The target is a DUF1905 domain-containing protein from Streptomyces.

Target sequence: MSIVTRLHIDNGELTVRLPWRWALAARRRTVRLPLRFVDEVRVEPNWWRAVRPRPDPGYRFRPGRWCVGEIKHTRGRDFIALRARGPALVVSTSGRQAPYTRLALSTADPEADAARIRQGAKT

Starting nanobody, numbered sequentially: DVQLVESGGGLVQAGGSLRVSCAASGRTSSIQSMGWFRQAPGKEREFVAAIEVLDGDTYYADSVKGRFTISRDSAKNTVYLQMNSLKPEDTAVYYCAALGSWSLKGIYRPEKYDYWGQGTQVTVSS

All structures and binding changes described here are computational predictions, not experimental observations.

## Trial 1

What do S103I and G106S do to the starting design? In the binder's CDR3, Ser103 hydrogen-bonds to Asp39 on a target strand, and Gly106 only grazes that residue.

The variant is expected to be a much stronger binder and becomes the reference, the design to beat. Ile103 rests against the target's Glu40, while Ser106 hydrogen-bonds to Asp39. The binder's Lys105 leaves the target's Ser94 for the Arg36 backbone. Together, the edits probably add nonpolar contact while keeping Asp39 paired.

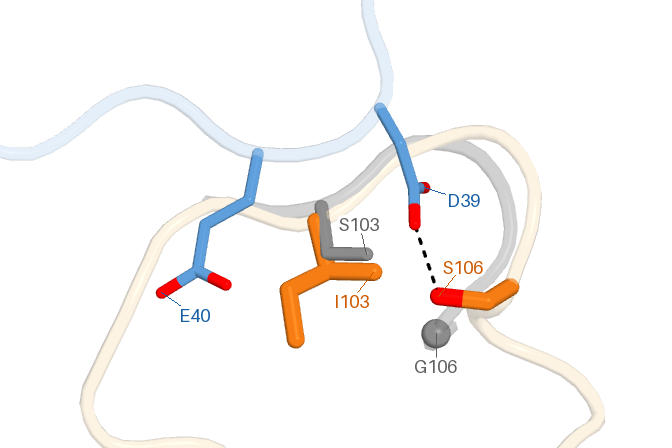
S103I and G106S near the target's Asp39 and Glu40, with old side chains gray, new ones orange and target residues blue. In every panel, a dashed line is a polar contact in that particular model; the text counts only contacts that most of the models share.

## Trial 2

How do K105Q and S106R fare? The binder's Lys105 bonds to the target's Arg36 backbone and lies against Phe37, and both edited residues hydrogen-bond to Asp39.

Binding is predicted to be far worse, so the reference stays. No reliable binding arrangement emerges. Glutamine loses a positive charge near Asp39, and arginine may be too large for the serine's place.

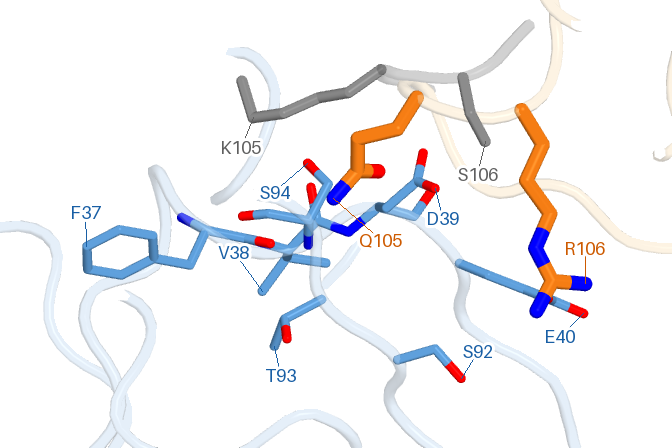
K105Q and S106R laid onto the reference's pose, near the target's Phe37, Asp39 and Ser94.

## Trial 3

What follows from D55Q and L104V? The binder's Asp55, in CDR2, forms a salt bridge with Lys122 on a target helix. Leu104 pairs backbone to backbone with the target's Asp39 and leans on Ala121.

This is expected to be a much weaker binder and is dropped. Gln55 hydrogen-bonds to the target's Gln119 and Lys122, without the charge pairing. Val104 keeps the backbone pairing but loses Ala121, probably because it is shorter.

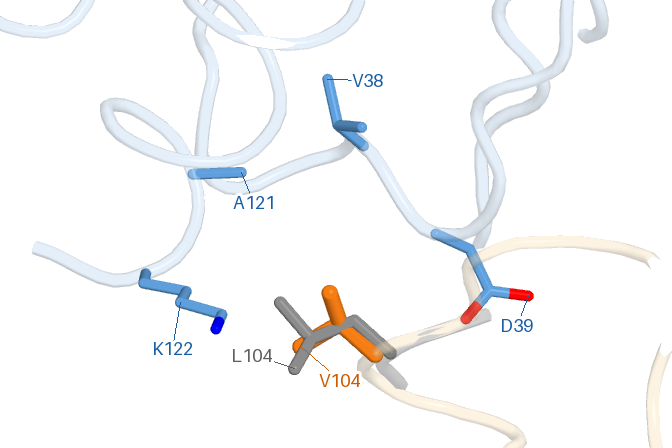
L104V with the target's Asp39, Ala121 and Lys122.

## Trial 4

What about Q32Y and S101K? The binder's Gln32, in CDR1, has no lasting target contact, while Ser101, in CDR3, touches and hydrogen-bonds to the target's Glu40.

The pair is predicted to bind better and joins the reference. Tyr32 brushes the target's Arg118, and Lys101 only skims Glu40. Elsewhere in the binder, Lys112 gains a salt bridge with Glu40 and Trp102 loses touch with Lys122. Extra positive charge near the acidic strand may help, though neither edit is tested alone.

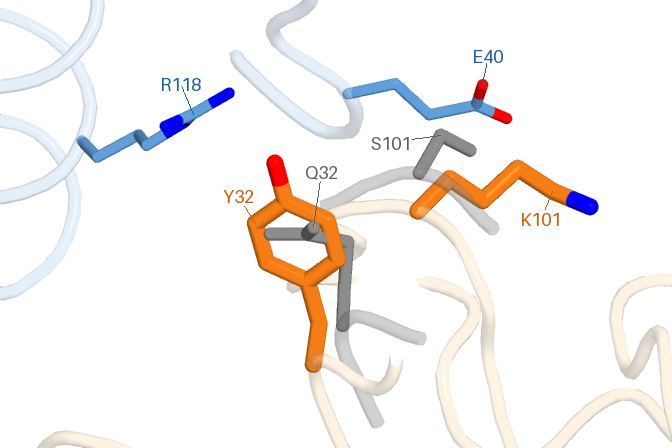
S101K and Q32Y with the target's Glu40 and Arg118.

## Trial 5

What happens with I103L and L104V? The binder's Ile103 rests on the target's Glu40, and Leu104 now reaches both Ala121 and Lys122.

The prediction is for far worse binding, and both edits are discarded. Leu103 still touches Glu40, but Val104 lies against Asp39 and loses the helix. New salt bridges from the binder's Glu52 and Asp55 to the target's Arg118 apparently cannot compensate.

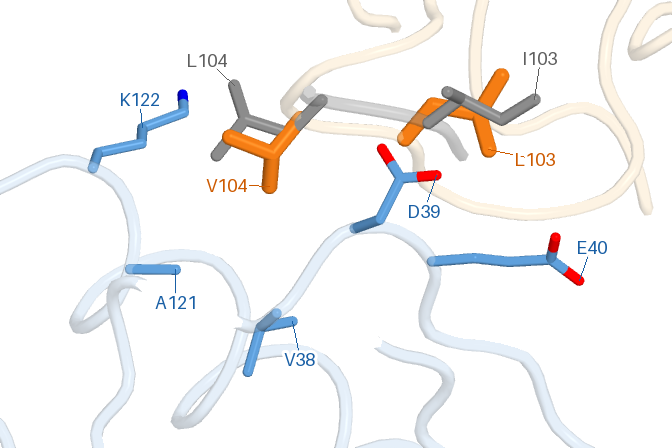
L104V and I103L with the target's Asp39, Glu40, Ala121 and Lys122.

## Trial 6

Where do I103S and L104A lead? Both shrink binder side chains, one touching the target's Glu40 and the other Ala121 and Lys122.

A much weaker binder is expected, leaving the reference unchanged. The variant cannot be placed on the target with confidence, plausibly because so much nonpolar surface is gone.

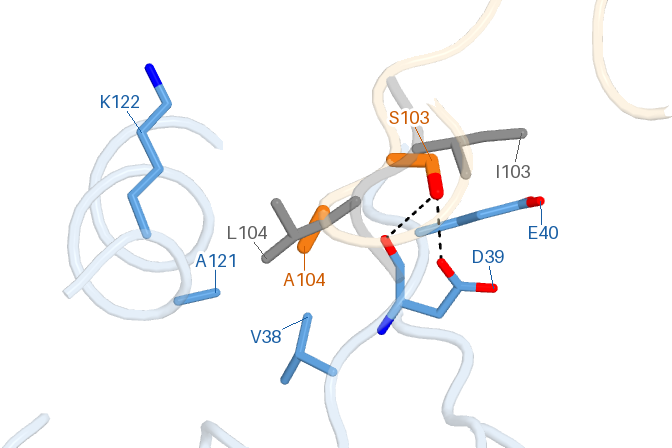
L104A and I103S with the target's Asp39, Glu40, Ala121 and Lys122.

## Trial 7

How does the binder respond to D57Q and L104F? Its Asp57, in CDR2, forms a salt bridge with the target's Lys122, and Leu104 lies against that lysine and Ala121.

It is predicted to bind far worse, and neither edit stays. Gln57 makes only a hydrogen bond to Lys122. Phe104 keeps Lys122 but loses Ala121, and the binder's Lys112 loses its bridge to Glu40. Leucine's shape may matter more than sheer bulk, though the lost charge could also contribute.

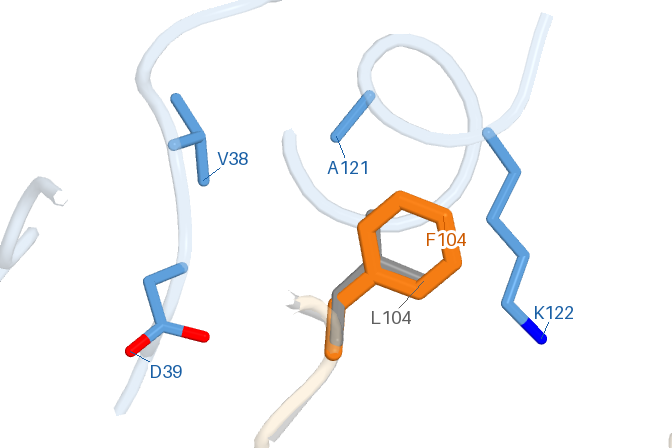
L104F with the target's Asp39, Ala121 and Lys122.

## Trial 8

What is the effect of I103T and L104A? The binder's Ile103 covers the target's Glu40, while Leu104 spans from Asp39 to Ala121 and Lys122.

This variant is expected to be a far weaker binder and is set aside. Thr103 turns to hydrogen-bond with Asp39, and Ala104 keeps the strand pairing but misses the helix. Polar bonds seem a poor substitute for the lost packing.

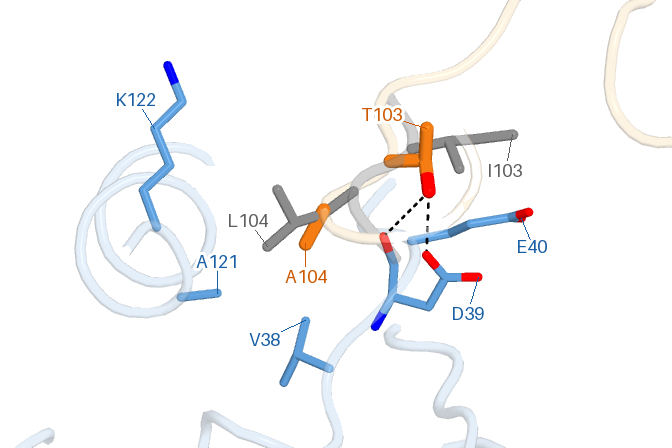
L104A and I103T with the target's Asp39, Glu40, Ala121 and Lys122.

## Trial 9

What comes of Y32K with L104A? The binder's Tyr32 lightly touches the target's Arg118, and Leu104 sits against Ala121 and Lys122.

Predicted binding is much worse, so the reference holds. Lys32 forms a salt bridge with the target's Glu111, and the binder's Lys112 gains one with Asp39. Yet Ala104 again misses the helix, a recurring loss that suggests leucine's reach matters.

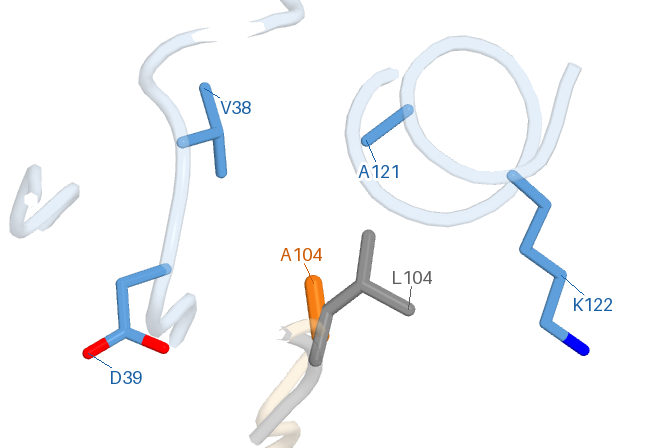
L104A with the target's Asp39, Ala121 and Lys122.

## Trial 10

How do I103V and S106G compare with the reference? The binder's Ile103 touches the target's Glu40, and Ser106 bonds to Asp39 through both side chain and backbone.

They are predicted to bind far worse and are not kept. Val103 still meets Glu40, but Gly106 has only the backbone bond, and the binder's Leu104 slips off Lys122. Losing the hydroxyl and adding glycine's flexibility may loosen the loop.

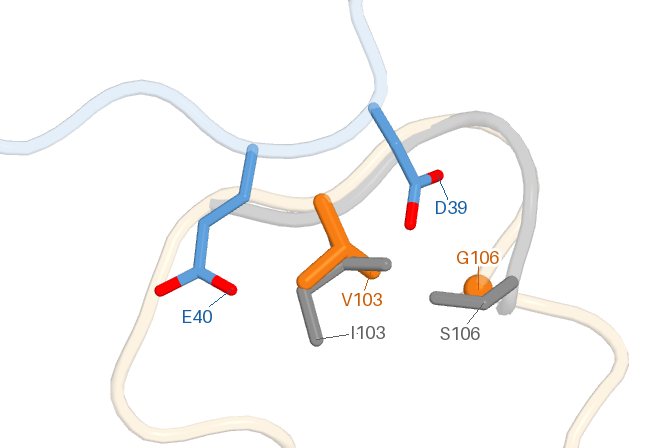
I103V and S106G with the target's Asp39 and Glu40.

## Trial 11

What do Y32K and I103T do together? The binder's Tyr32 sits at the fringe of the target's Arg118, and Ile103 lies on Glu40.

The result is expected to be a much weaker binder and is dropped. Lys32 finds no steady partner, Thr103 trades Glu40 for a hydrogen bond to Asp39, and the binder's Lys112 loses its salt bridge. Since Leu104 is unedited, this suggests Ile103 matters in its own right, although losing the tyrosine may contribute.

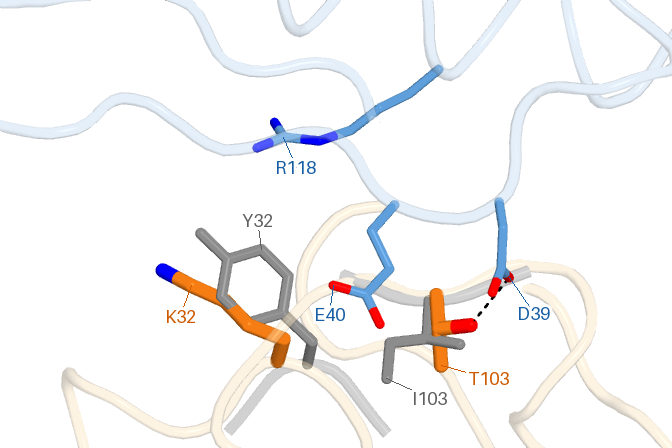
I103T and Y32K with the target's Asp39, Glu40 and Arg118.

## Trial 12

What changes with D55V and D57T? Both binder aspartates form salt bridges with the target's Lys122.

The variant is predicted to bind worse, and the aspartates stay. Val55 hardly reaches Lys122, while Thr57 hydrogen-bonds to it. Charge pairing probably helps here, though the penalty is smaller than in the trials that replace Leu104.

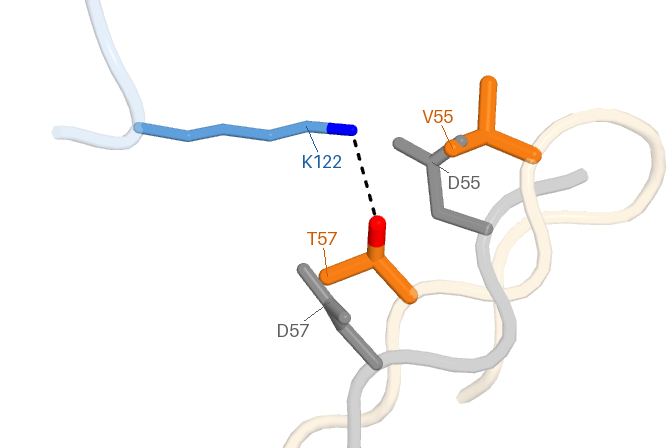
D57T and D55V with the target's Lys122.

## Trial 13

How does the design take K105I and K112H? The binder's Lys105 contacts the target's Asp39 and the Arg36 backbone, and Lys112, also in CDR3, bridges to Glu40.

It is expected to be a far weaker binder, so both lysines remain. No dependable model of the complex results. Isoleucine's side chain cannot donate hydrogen bonds and histidine is mostly neutral, so attraction to the acidic strand likely fades.

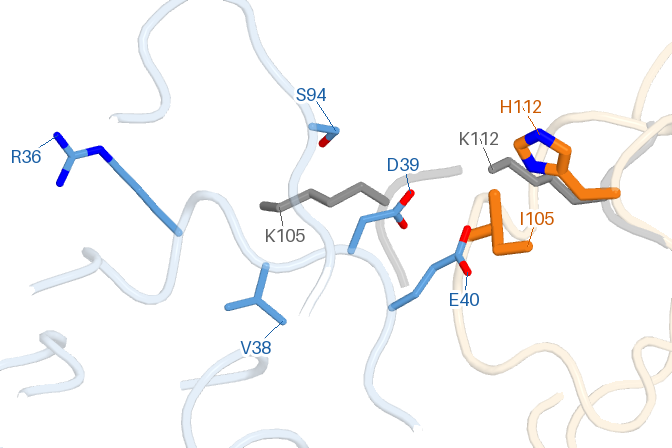
K105I and K112H laid onto the reference's pose, near the target's Arg36, Asp39 and Glu40.

## Trial 14

What about E52M and K105R? The binder's Glu52, in CDR2, forms a salt bridge with the target's Lys122, and Lys105 bonds to Asp39 and the Arg36 backbone.

Binding is predicted to be better, and this becomes the reference. Met52 lies along Lys122, which still has the binder's aspartates as partners. Arg105 keeps Asp39 and hydrogen-bonds to the backbone of the target's Leu35, Arg36, Val38 and Ala121. Methionine suits lysine's hydrocarbon stem, and arginine suits backbone carbonyls, so either could contribute.

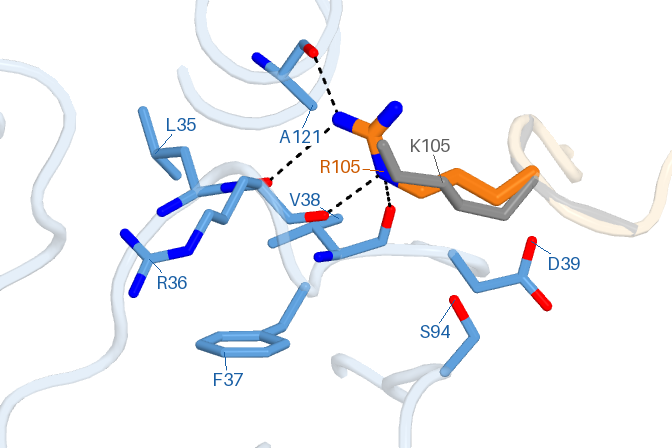
K105R with the target's Leu35, Arg36, Val38, Asp39 and Ala121.

## Trial 15

What follows from L104H and S106G? The binder's Leu104 nestles against the target's Ala121 and Lys122, and Ser106 hydrogen-bonds to Asp39.

A much weaker binder is expected, and the edits are discarded. Its position on the target is uncertain. A polar ring probably fits leucine's place poorly, while glycine removes the bonding hydroxyl.

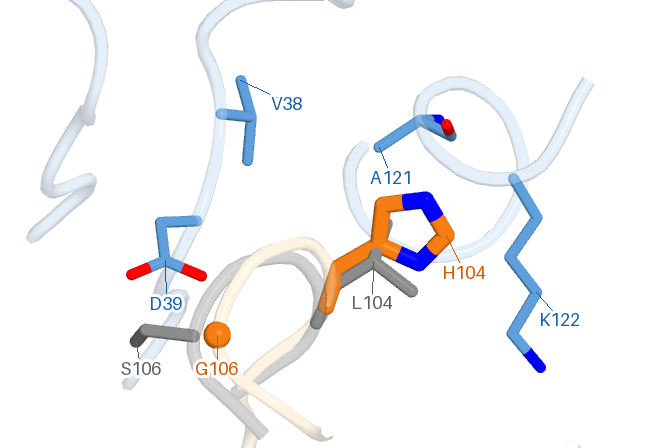
L104H and S106G with the target's Asp39, Ala121 and Lys122.

## Trial 16

How do Y59F and R105K fare? The binder's Tyr59, in CDR2, just grazes the target's Lys122, while Arg105 bonds to the backbone of Leu35, Arg36, Val38 and Ala121.

Predicted binding is about the same, and the reference stays. Phe59 has no lasting contact, and Lys105 keeps only Asp39. Arginine's extra bonds therefore seem to add little, hinting that Met52 helped in trial 14, though Y59F clouds the comparison.

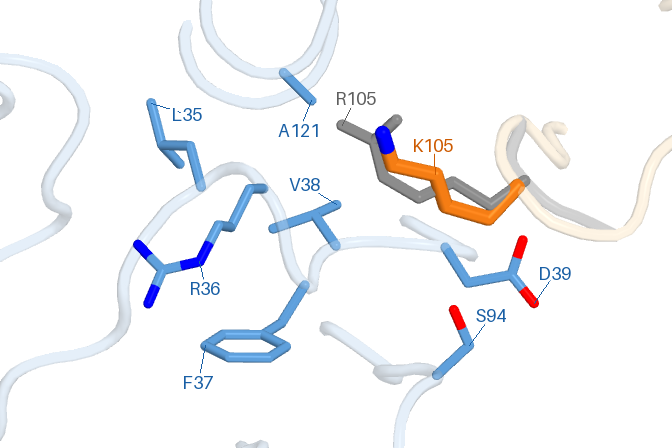
R105K with the target's Leu35, Arg36, Val38, Asp39 and Ala121.

## What this target wants

The best design, from trial 14, carries Q32Y, E52M, S101K, S103I, K105R and G106S. It is predicted to bind far better than the start, with a confidently modelled interface.

Final sequence: DVQLVESGGGLVQAGGSLRVSCAASGRTSSIYSMGWFRQAPGKEREFVAAIMVLDGDTYYADSVKGRFTISRDSAKNTVYLQMNSLKPEDTAVYYCAALGKWILRSIYRPEKYDYWGQGTQVTVSS

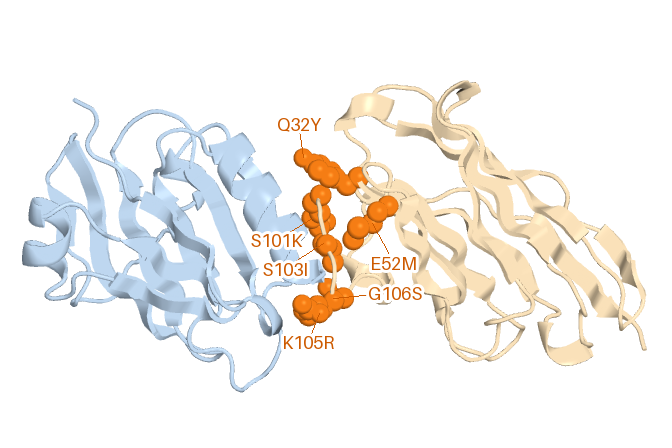
The final complex, with the target pale blue, the binder pale orange and side chains that differ from the start as orange spheres.

The predictions favor a CDR3 that pairs with the target's strand, through backbone bonds from Trp102 to Val41 and from Leu104 to Asp39. Trp102, never edited, also covers the target's Glu40 and Arg118. The preferred binder side chains are isoleucine at 103 against Glu40, leucine at 104 against Ala121 and Lys122, arginine or lysine at 105, and serine at 106 to bond with Asp39. In CDR2, they favor aspartates at 55 and 57 around the target's Lys122, with methionine alongside at 52.

Because edits come in pairs, individual roles remain inferences. Still, the predictions argue against replacing Leu104, making 103 smaller or polar, putting glycine or arginine at 106, or stripping positive charge from the binder near the target's Asp39 and Glu40.